Shaping a minibinder against the acetolactate synthase small subunit

Our target is the acetolactate synthase small subunit from Lactobacillales, or possibly one domain of it: MRRMLTAKLKNSTGVLNRFTGVLSRRQVNIESISVGHTDEPEISRITIIIDVETLEESELIIKQLNRLIDVVRVRDITDIPHLEREVILVKLSAPPAKRAEILAIIQPFRASVVDVAPKSITIQMSGDSEKIEALLRVIRPYGIQNVARTGATGFSRDFS

Our starting binder has two helices and 64 residues: SERERMKAALKQEEAEDEELIDFLRRELAKYGDSDPEKKEAYEEAIEIVEDELEDLREMYDALQ

This is the structural model for those sequences.
């Protein structure tokens, strides 16, 4: 099962190694990691997506992560209202005869062309995981040459 | 109010998903008979967006 965890980390290069070491020792599959500084330069925020067999496994991982000295608070936001965003770049096979068709398909996803080459185009999209996956499905028949993904960053939608 | 702002945001997201689903269904109708690979691609994309739309509607209903 897919779980989205978020945490604040004190700024230290060793903290990321210690954070991911908890997951490595448990042989947890990490689907993606997104990390960056917050508005407080001593604090970074990480969003990590893991694949676990049970909720109990996820809860144990959270407890172990929260014991790390530089980790402030780990939350599982998977099942609460939340926002997520990811940026992708996709290079497509796009001979000139196919470009108008491809442009019409990507526009409703609010994707845009960021590079043009003789037989390919590169498109960019920022969106949630469902929209990105749907885009990738409909463009797959043209021939995906390469995909670069940032991984999702996520926020809970709090009422207060 | 904060609740009303969240309800409005969810309705905007629902409308965007509904528009995308409508587009994908129109595309499916163009290719479905002549291209099995594209037919499957659009069917899968529609299912993904419909699942998100259902989740958005459930979140909206929980705020009522």
């Amino acid at each position: 099962m897919r779980r989205m965890l978020t945490a604040k980390l004190k700024n230290s290069t060793g903290v990321l190694n210690r954070f991911t070491g908890v997951l490595s020792r448990r042989q947890v599959n990490i689907e993606s990691i997104s990390v960056g500084h917050t508005d407080e330069p001593e604090i970074s925020r990480i969003t990590i997506i893991i694949d676990v067999e049970t909720l109990e496994e996820s809860e144990l991982i959270i407890k172990q992560l929260n014991r790390l000295i530089d980790v402030v608070r780990v939350r599982d936001i998977t099942d609460i209202p939340h926002l997520e965003r990811e940026v992708i770049l996709v290079k497509l096979s796009a001979p000139p005869a196919k470009r108008a068709e491809i442009l019409a398909i990507i526009q409703p996803f609010r994707a845009s062309v960021v590079d043009v080459a003789p037989k390919s185009i590169t498109i960019q999209m920022s969106g949630d995981s469902e929209k990105i996956e749907a885009l990738l499905r409909v463009i797959r028949p043209y021939g995906i040459q390469n995909v670069a993904r940032t991984g999702a960053t996520g926020f809970s939608r709090d009422f207060s | 109010s904060e609740r009303e702002r969240m309800k409005a945001a969810l309705k905007q997201e629902e409308a965007e998903d509904e528009e995308l689903i409508d587009f994908l269904r129109r595309e499916l109708a163009k290719y479905g008979d002549s291209d099995p690979e594209k037919k499957e691609a659009y069917e899968e994309a529609i299912e993904i967006v419909e699942d998100e739309l259902e989740d958005l509607r459930e979140m909206y209903d929980a705020l009522q």

The site on the target is largely helical. Ile105, Pro108, Phe109, Ala134, Val138 and Pro141 offer nonpolar surface, flanked by the charged Asp128, Glu130, Lys131 and Arg137, with Arg157, Phe159 and Ser160 in a loop. Every residue we discuss numbered above 64 is the target's; the rest are the binder's. All structures and outcomes here are computed, not measured.

We begin with serine in place of Leu24 and phenylalanine in place of Tyr31. Put simply, the binder is predicted to stick far less tightly. Leu24 rests against the target's Phe109, while Tyr31 only grazes Glu101. The variant cannot be placed reliably, so we can only suspect that serine is too small and polar for that aromatic ring.

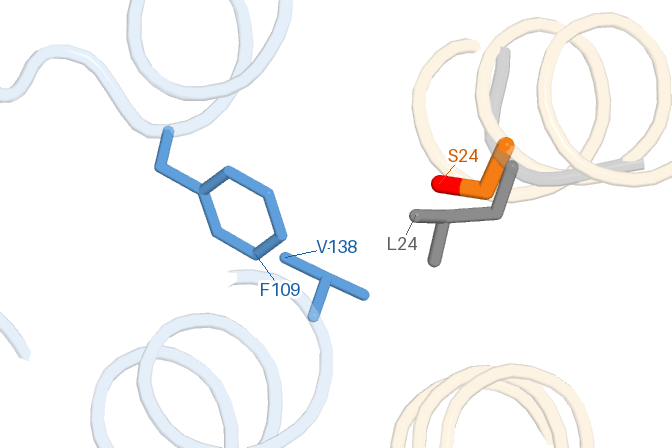
Serine in place of Leu24, overlaid on the earlier pose near Phe109 and Val138, with the old side chain gray, the new one orange and target residues blue. Dashes in these pictures mark polar contacts in a single prediction; the text counts only contacts that most of the models share.

Next, methionine in place of Lys38 with tyrosine in place of Ala45 is predicted to lower affinity sharply. Again no dependable pose emerges. Methionine cannot keep the lysine's salt bridge to Glu101, and a tyrosine ring may not fit where alanine lies against Ala134.

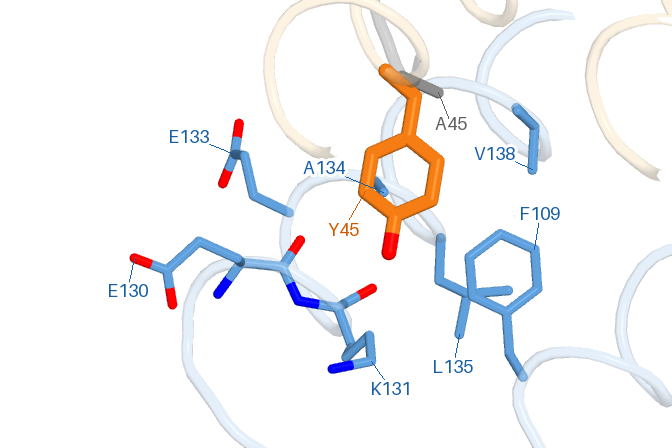
Tyrosine in place of Ala45, overlaid on the earlier pose near Phe109, Ala134 and Val138.

Introducing proline in place of Glu13 and methionine in place of Leu63 is expected to lower binding. The salt bridge from Glu13 to Arg157 disappears, as does the contact of Leu63 with Phe159. Proline, lacking a backbone amide hydrogen, may also disturb the first helix.

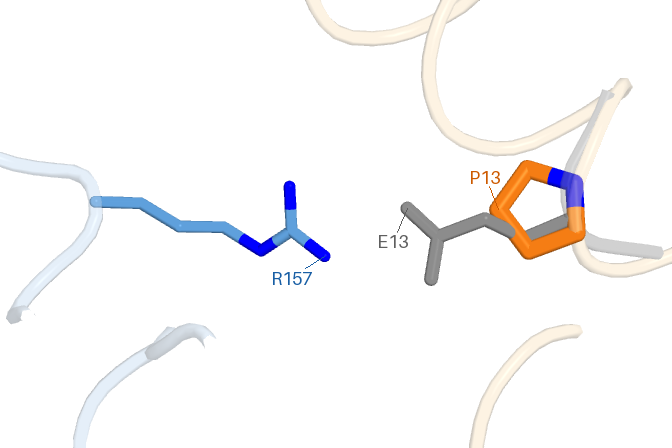
Proline in place of Glu13, with the target's Arg157.

Against the running best, still our starting design, proline in place of Asp17 with leucine in place of Glu37 is predicted to bind much worse. Asp17 loses its salt bridge to Lys131, and position 37 leaves Pro141. Glu16 picks up Lys131, but Leu20 and Glu52 lose it, perhaps because proline distorts the helix.

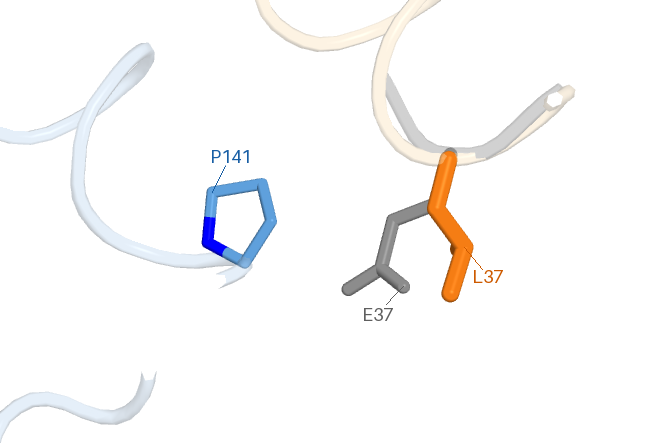
Leucine in place of Glu37, with the target's Pro141.

What do glutamate in place of Tyr42 and lysine in place of Glu44 do to predicted binding? They weaken it. The tyrosine covers Val138, which glutamate hardly reaches. Glu44 pairs with Arg137 and Arg140, whereas lysine sets a positive charge beside Arg137, a likely source of repulsion.

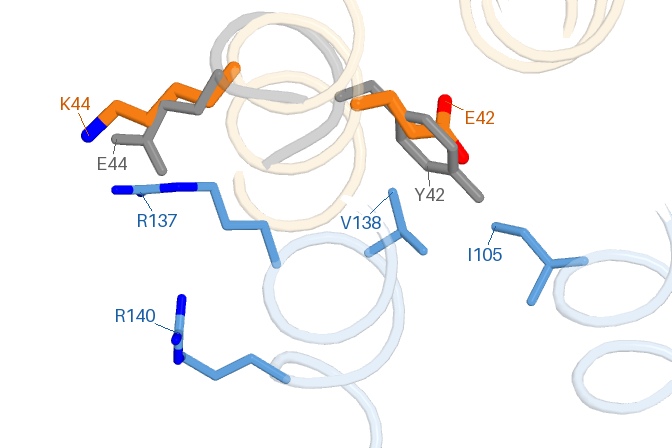
Glutamate in place of Tyr42 and lysine in place of Glu44, with Ile105, Arg137, Val138 and Arg140.

For phenylalanine in place of Met6 and tyrosine in place of Ala41, the prediction is strongly unfavorable. The original residues touch Phe159 and Pro141 respectively, and the variant finds no convincing placement. Either rigid ring might be hard to accommodate.

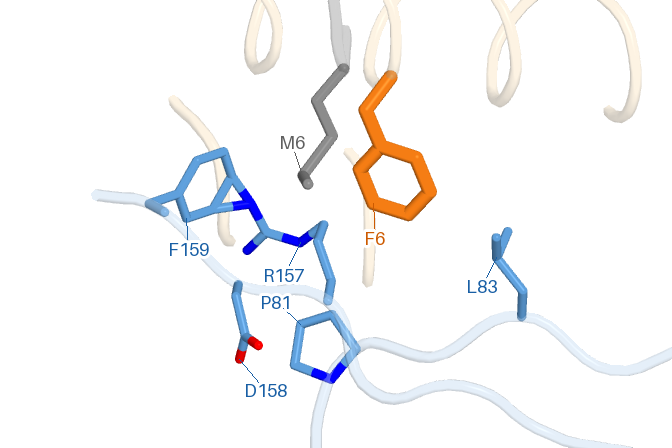
Phenylalanine in place of Met6, near Pro81, Arg157 and Phe159.

With phenylalanine in place of Leu20 and histidine in place of Lys38, the modelled binder holds on far less tightly. Phenylalanine keeps the leucine's partners, Pro108, Phe109 and Lys131, but neighboring Leu24 comes off Phe109, as though crowded out. Histidine stays on Pro141 and loses the salt bridge to Glu101.

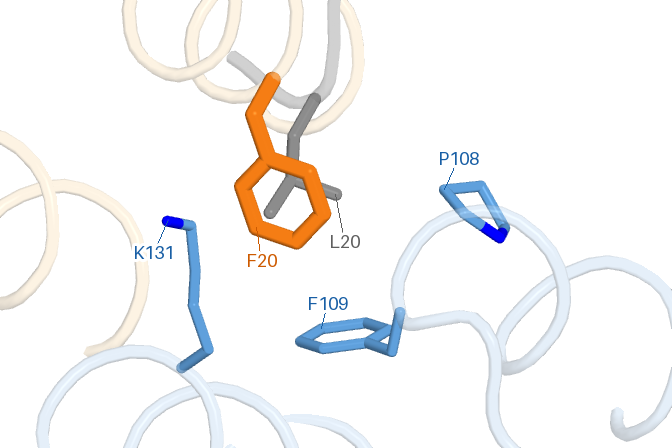
Phenylalanine in place of Leu20, with Pro108, Phe109 and Lys131.

The variant with arginine in place of Glu2 and glutamine in place of Glu52 is predicted to enhance affinity. Glu2 has no lasting contact, while arginine reaches Ser160 and hydrogen-bonds to its backbone. Glu52 pairs with Lys131 but sits close to the acidic Asp128 and Glu130. Neutral glutamine hydrogen-bonds to all of them, plausibly relieving repulsion. Both changes enter the running best.

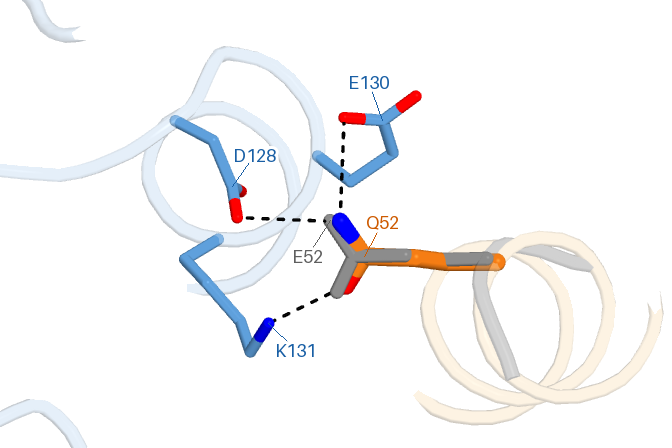
Glutamine in place of Glu52, with Asp128, Glu130 and Lys131.

Introducing aspartate in place of Glu37 and arginine in place of Ala45 is expected to lower binding greatly. The originals touch Pro141 and Ala134, and the variant has no trustworthy pose. As with tyrosine earlier, position 45 may lack room for a large side chain.

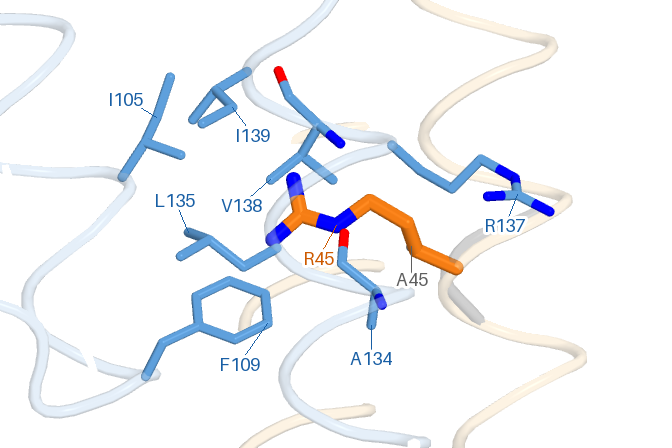
Arginine in place of Ala45, overlaid on the earlier pose near Phe109, Ala134 and Val138.

Now take asparagine in place of Leu20 and serine in place of Ala41. Predicted binding is far worse than for the running best, and the placement is uncertain. Both changes put polar groups where the binder meets nonpolar surface, at Pro108 and Phe109 and at Pro141, and burying such groups is usually costly.

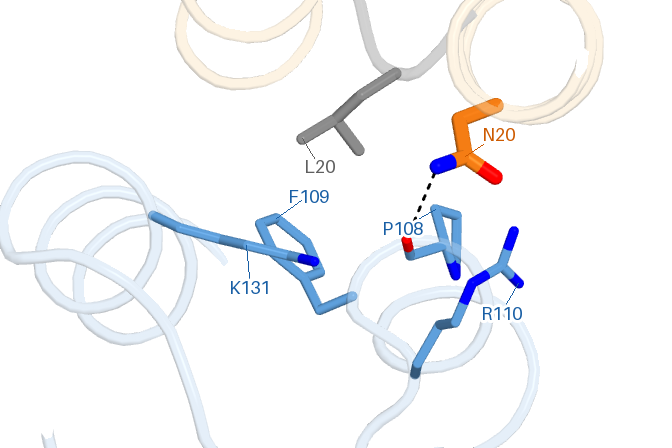
Asparagine in place of Leu20, near Pro108, Phe109 and Lys131.

The predicted effect of arginine in place of Glu37 and methionine in place of Gln52 is to weaken binding. Arginine only skims Arg140 and Pro141. Methionine lies against Asp128, Glu130 and Lys131 without the glutamine's hydrogen bonds, which suggests that removing the charge is not all this position needs.

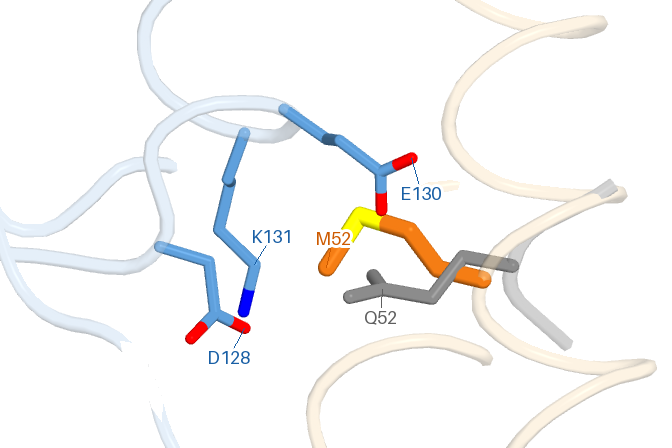
Methionine in place of Gln52, with Asp128, Glu130 and Lys131.

For asparagine in place of Arg2 and alanine in place of Met6, the prediction is essentially no effect. The hydrogen bond to Ser160 goes, but alanine still touches Phe159, and Leu10 and Leu63 join it, perhaps compensating. This hints that glutamine matters more than arginine in the earlier pair. The running best stays.

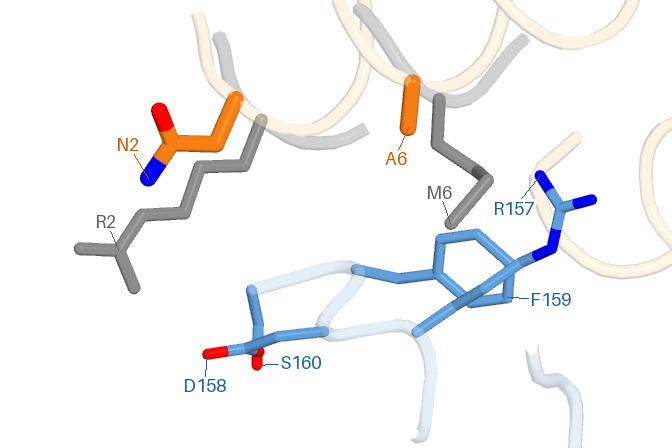
Asparagine in place of Arg2 and alanine in place of Met6, near Phe159 and Ser160.

Glycine in place of Asp17 and tryptophan in place of Phe23 make for a looser predicted grip. Glycine gives up the salt bridge to Lys131 and tends to destabilize helices. Tryptophan covers Ile105 and Pro108 as phenylalanine does, but Leu24 slips off Phe109 and Gln52 loses its hydrogen bond to Glu130.

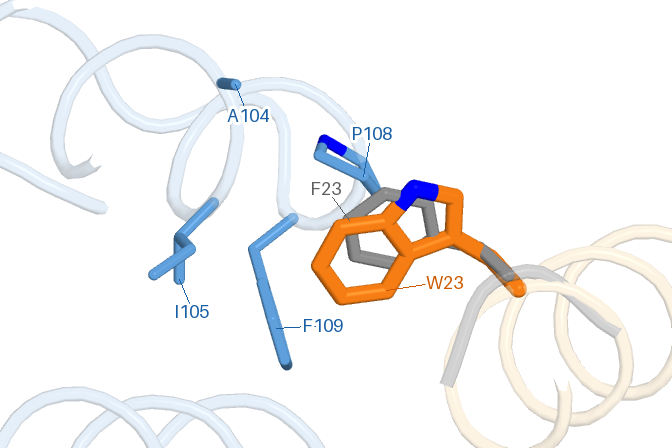
Tryptophan in place of Phe23, near Ile105, Pro108 and Phe109.

Valine in place of Glu13 with leucine in place of Ala41 comes out as strongly affinity-lowering in the prediction. Valine cannot form the salt bridge to Arg157. Leucine reaches beyond Pro141 to Arg137 and Arg140, but Glu37 and Glu44 lose their packing on Pro141 and Arg137, so it may be displacing its neighbors.

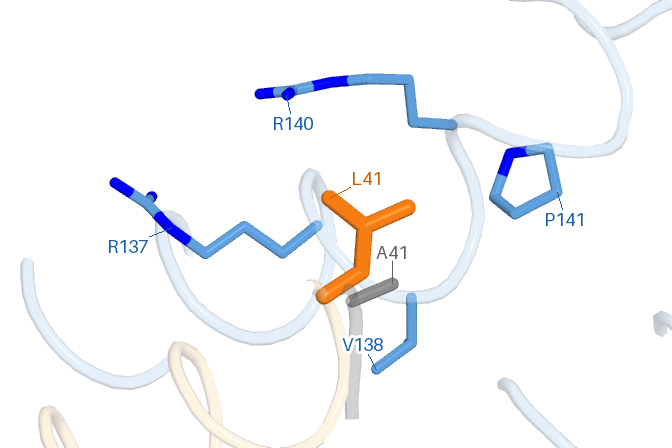
Leucine in place of Ala41, with Arg137, Val138, Arg140 and Pro141.

Introducing glutamine in place of Leu10 and lysine in place of Glu44 should, by computation, lower binding. Leu10 only brushes Arg157, and glutamine makes no stable contact. Lysine still lies along Arg137, but the salt bridges are gone. Since both variants with Lys44 fall behind, these arginines probably prefer an acidic partner.

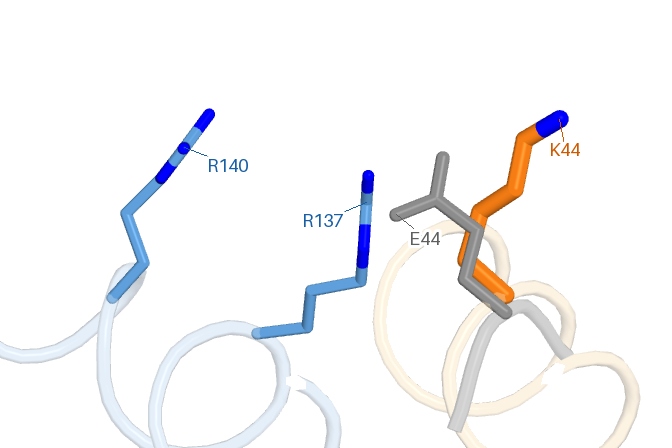
Lysine in place of Glu44, with Arg137 and Arg140.

Set against the running best, tryptophan in place of Ala9 with isoleucine in place of Val49 is predicted to bind better. Ala9 has no regular partner, whereas tryptophan spreads over Pro81, Arg157 and Phe159, and Arg5 also settles on Phe159. Val49 scarcely reaches Ala134, but isoleucine meets it along with Glu130 and Lys131. The added packing seems to outweigh Glu13 losing Arg157 and approaching the like-charged Asp128. Both changes are carried forward.

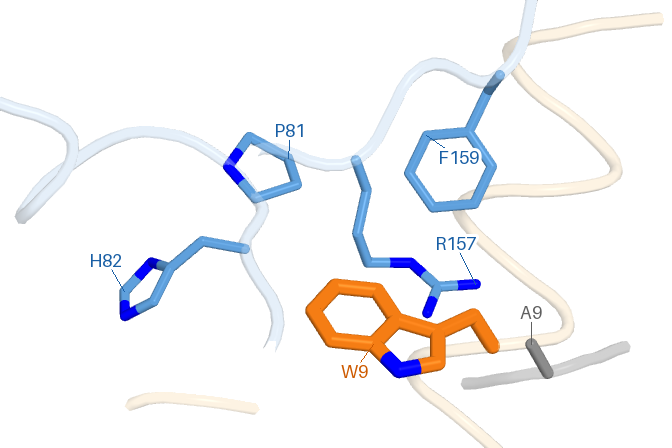
Tryptophan in place of Ala9, with Pro81, His82, Arg157 and Phe159.

What phenylalanine in place of Tyr31 and leucine in place of Ile48 do to modelled binding is weaken it. Position 31 loses its faint touch on Glu101. Leucine keeps Glu133 and Arg137 and trades Glu130 for Ala134. These small shifts do not clearly explain the result.

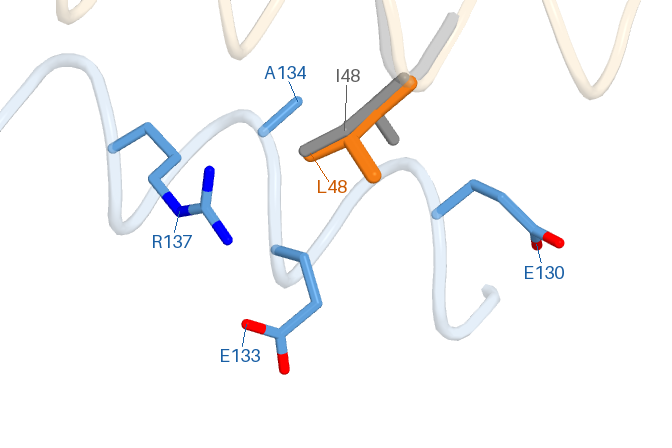
Leucine in place of Ile48, with Glu130, Glu133, Ala134 and Arg137.

The best design overall therefore carries Arg2, Trp9, Ile49 and Gln52, and is predicted to bind better than the start, with a confidently modelled interface: SRRERMKAWLKQEEAEDEELIDFLRRELAKYGDSDPEKKEAYEEAIEIIEDQLEDLREMYDALQ

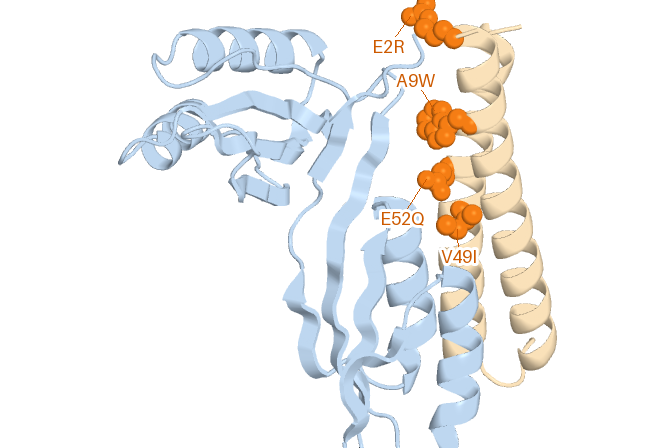
The final complex, with the target pale blue, the binder pale orange and the side chains that differ from the start as orange spheres.

So what does this target want? Because the changes come in pairs, every preference is an inference. The predictions favor a nonpolar core, with Leu20, Phe23 and Leu24 over the target's Ile105, Pro108 and Phe109, Tyr42 on Val138, and alanines at 41 and 45 against Pro141 and Ala134. They favor added bulk where there is space: tryptophan at 9 by Phe159, and isoleucine at 49 alongside Ile48. Position 2 and the size of residue 6 appear more forgiving.

Around that core, they favor matched charges, with Asp17 facing Lys131, Lys38 facing Glu101 and Glu44 facing Arg137, and a neutral hydrogen-bonding side chain at 52, where the target mixes acids with a lysine. They disfavor proline or glycine in the first helix, polar replacements for the core leucines, larger side chains at 20, 23, 41 and 45, and a positive charge at 44.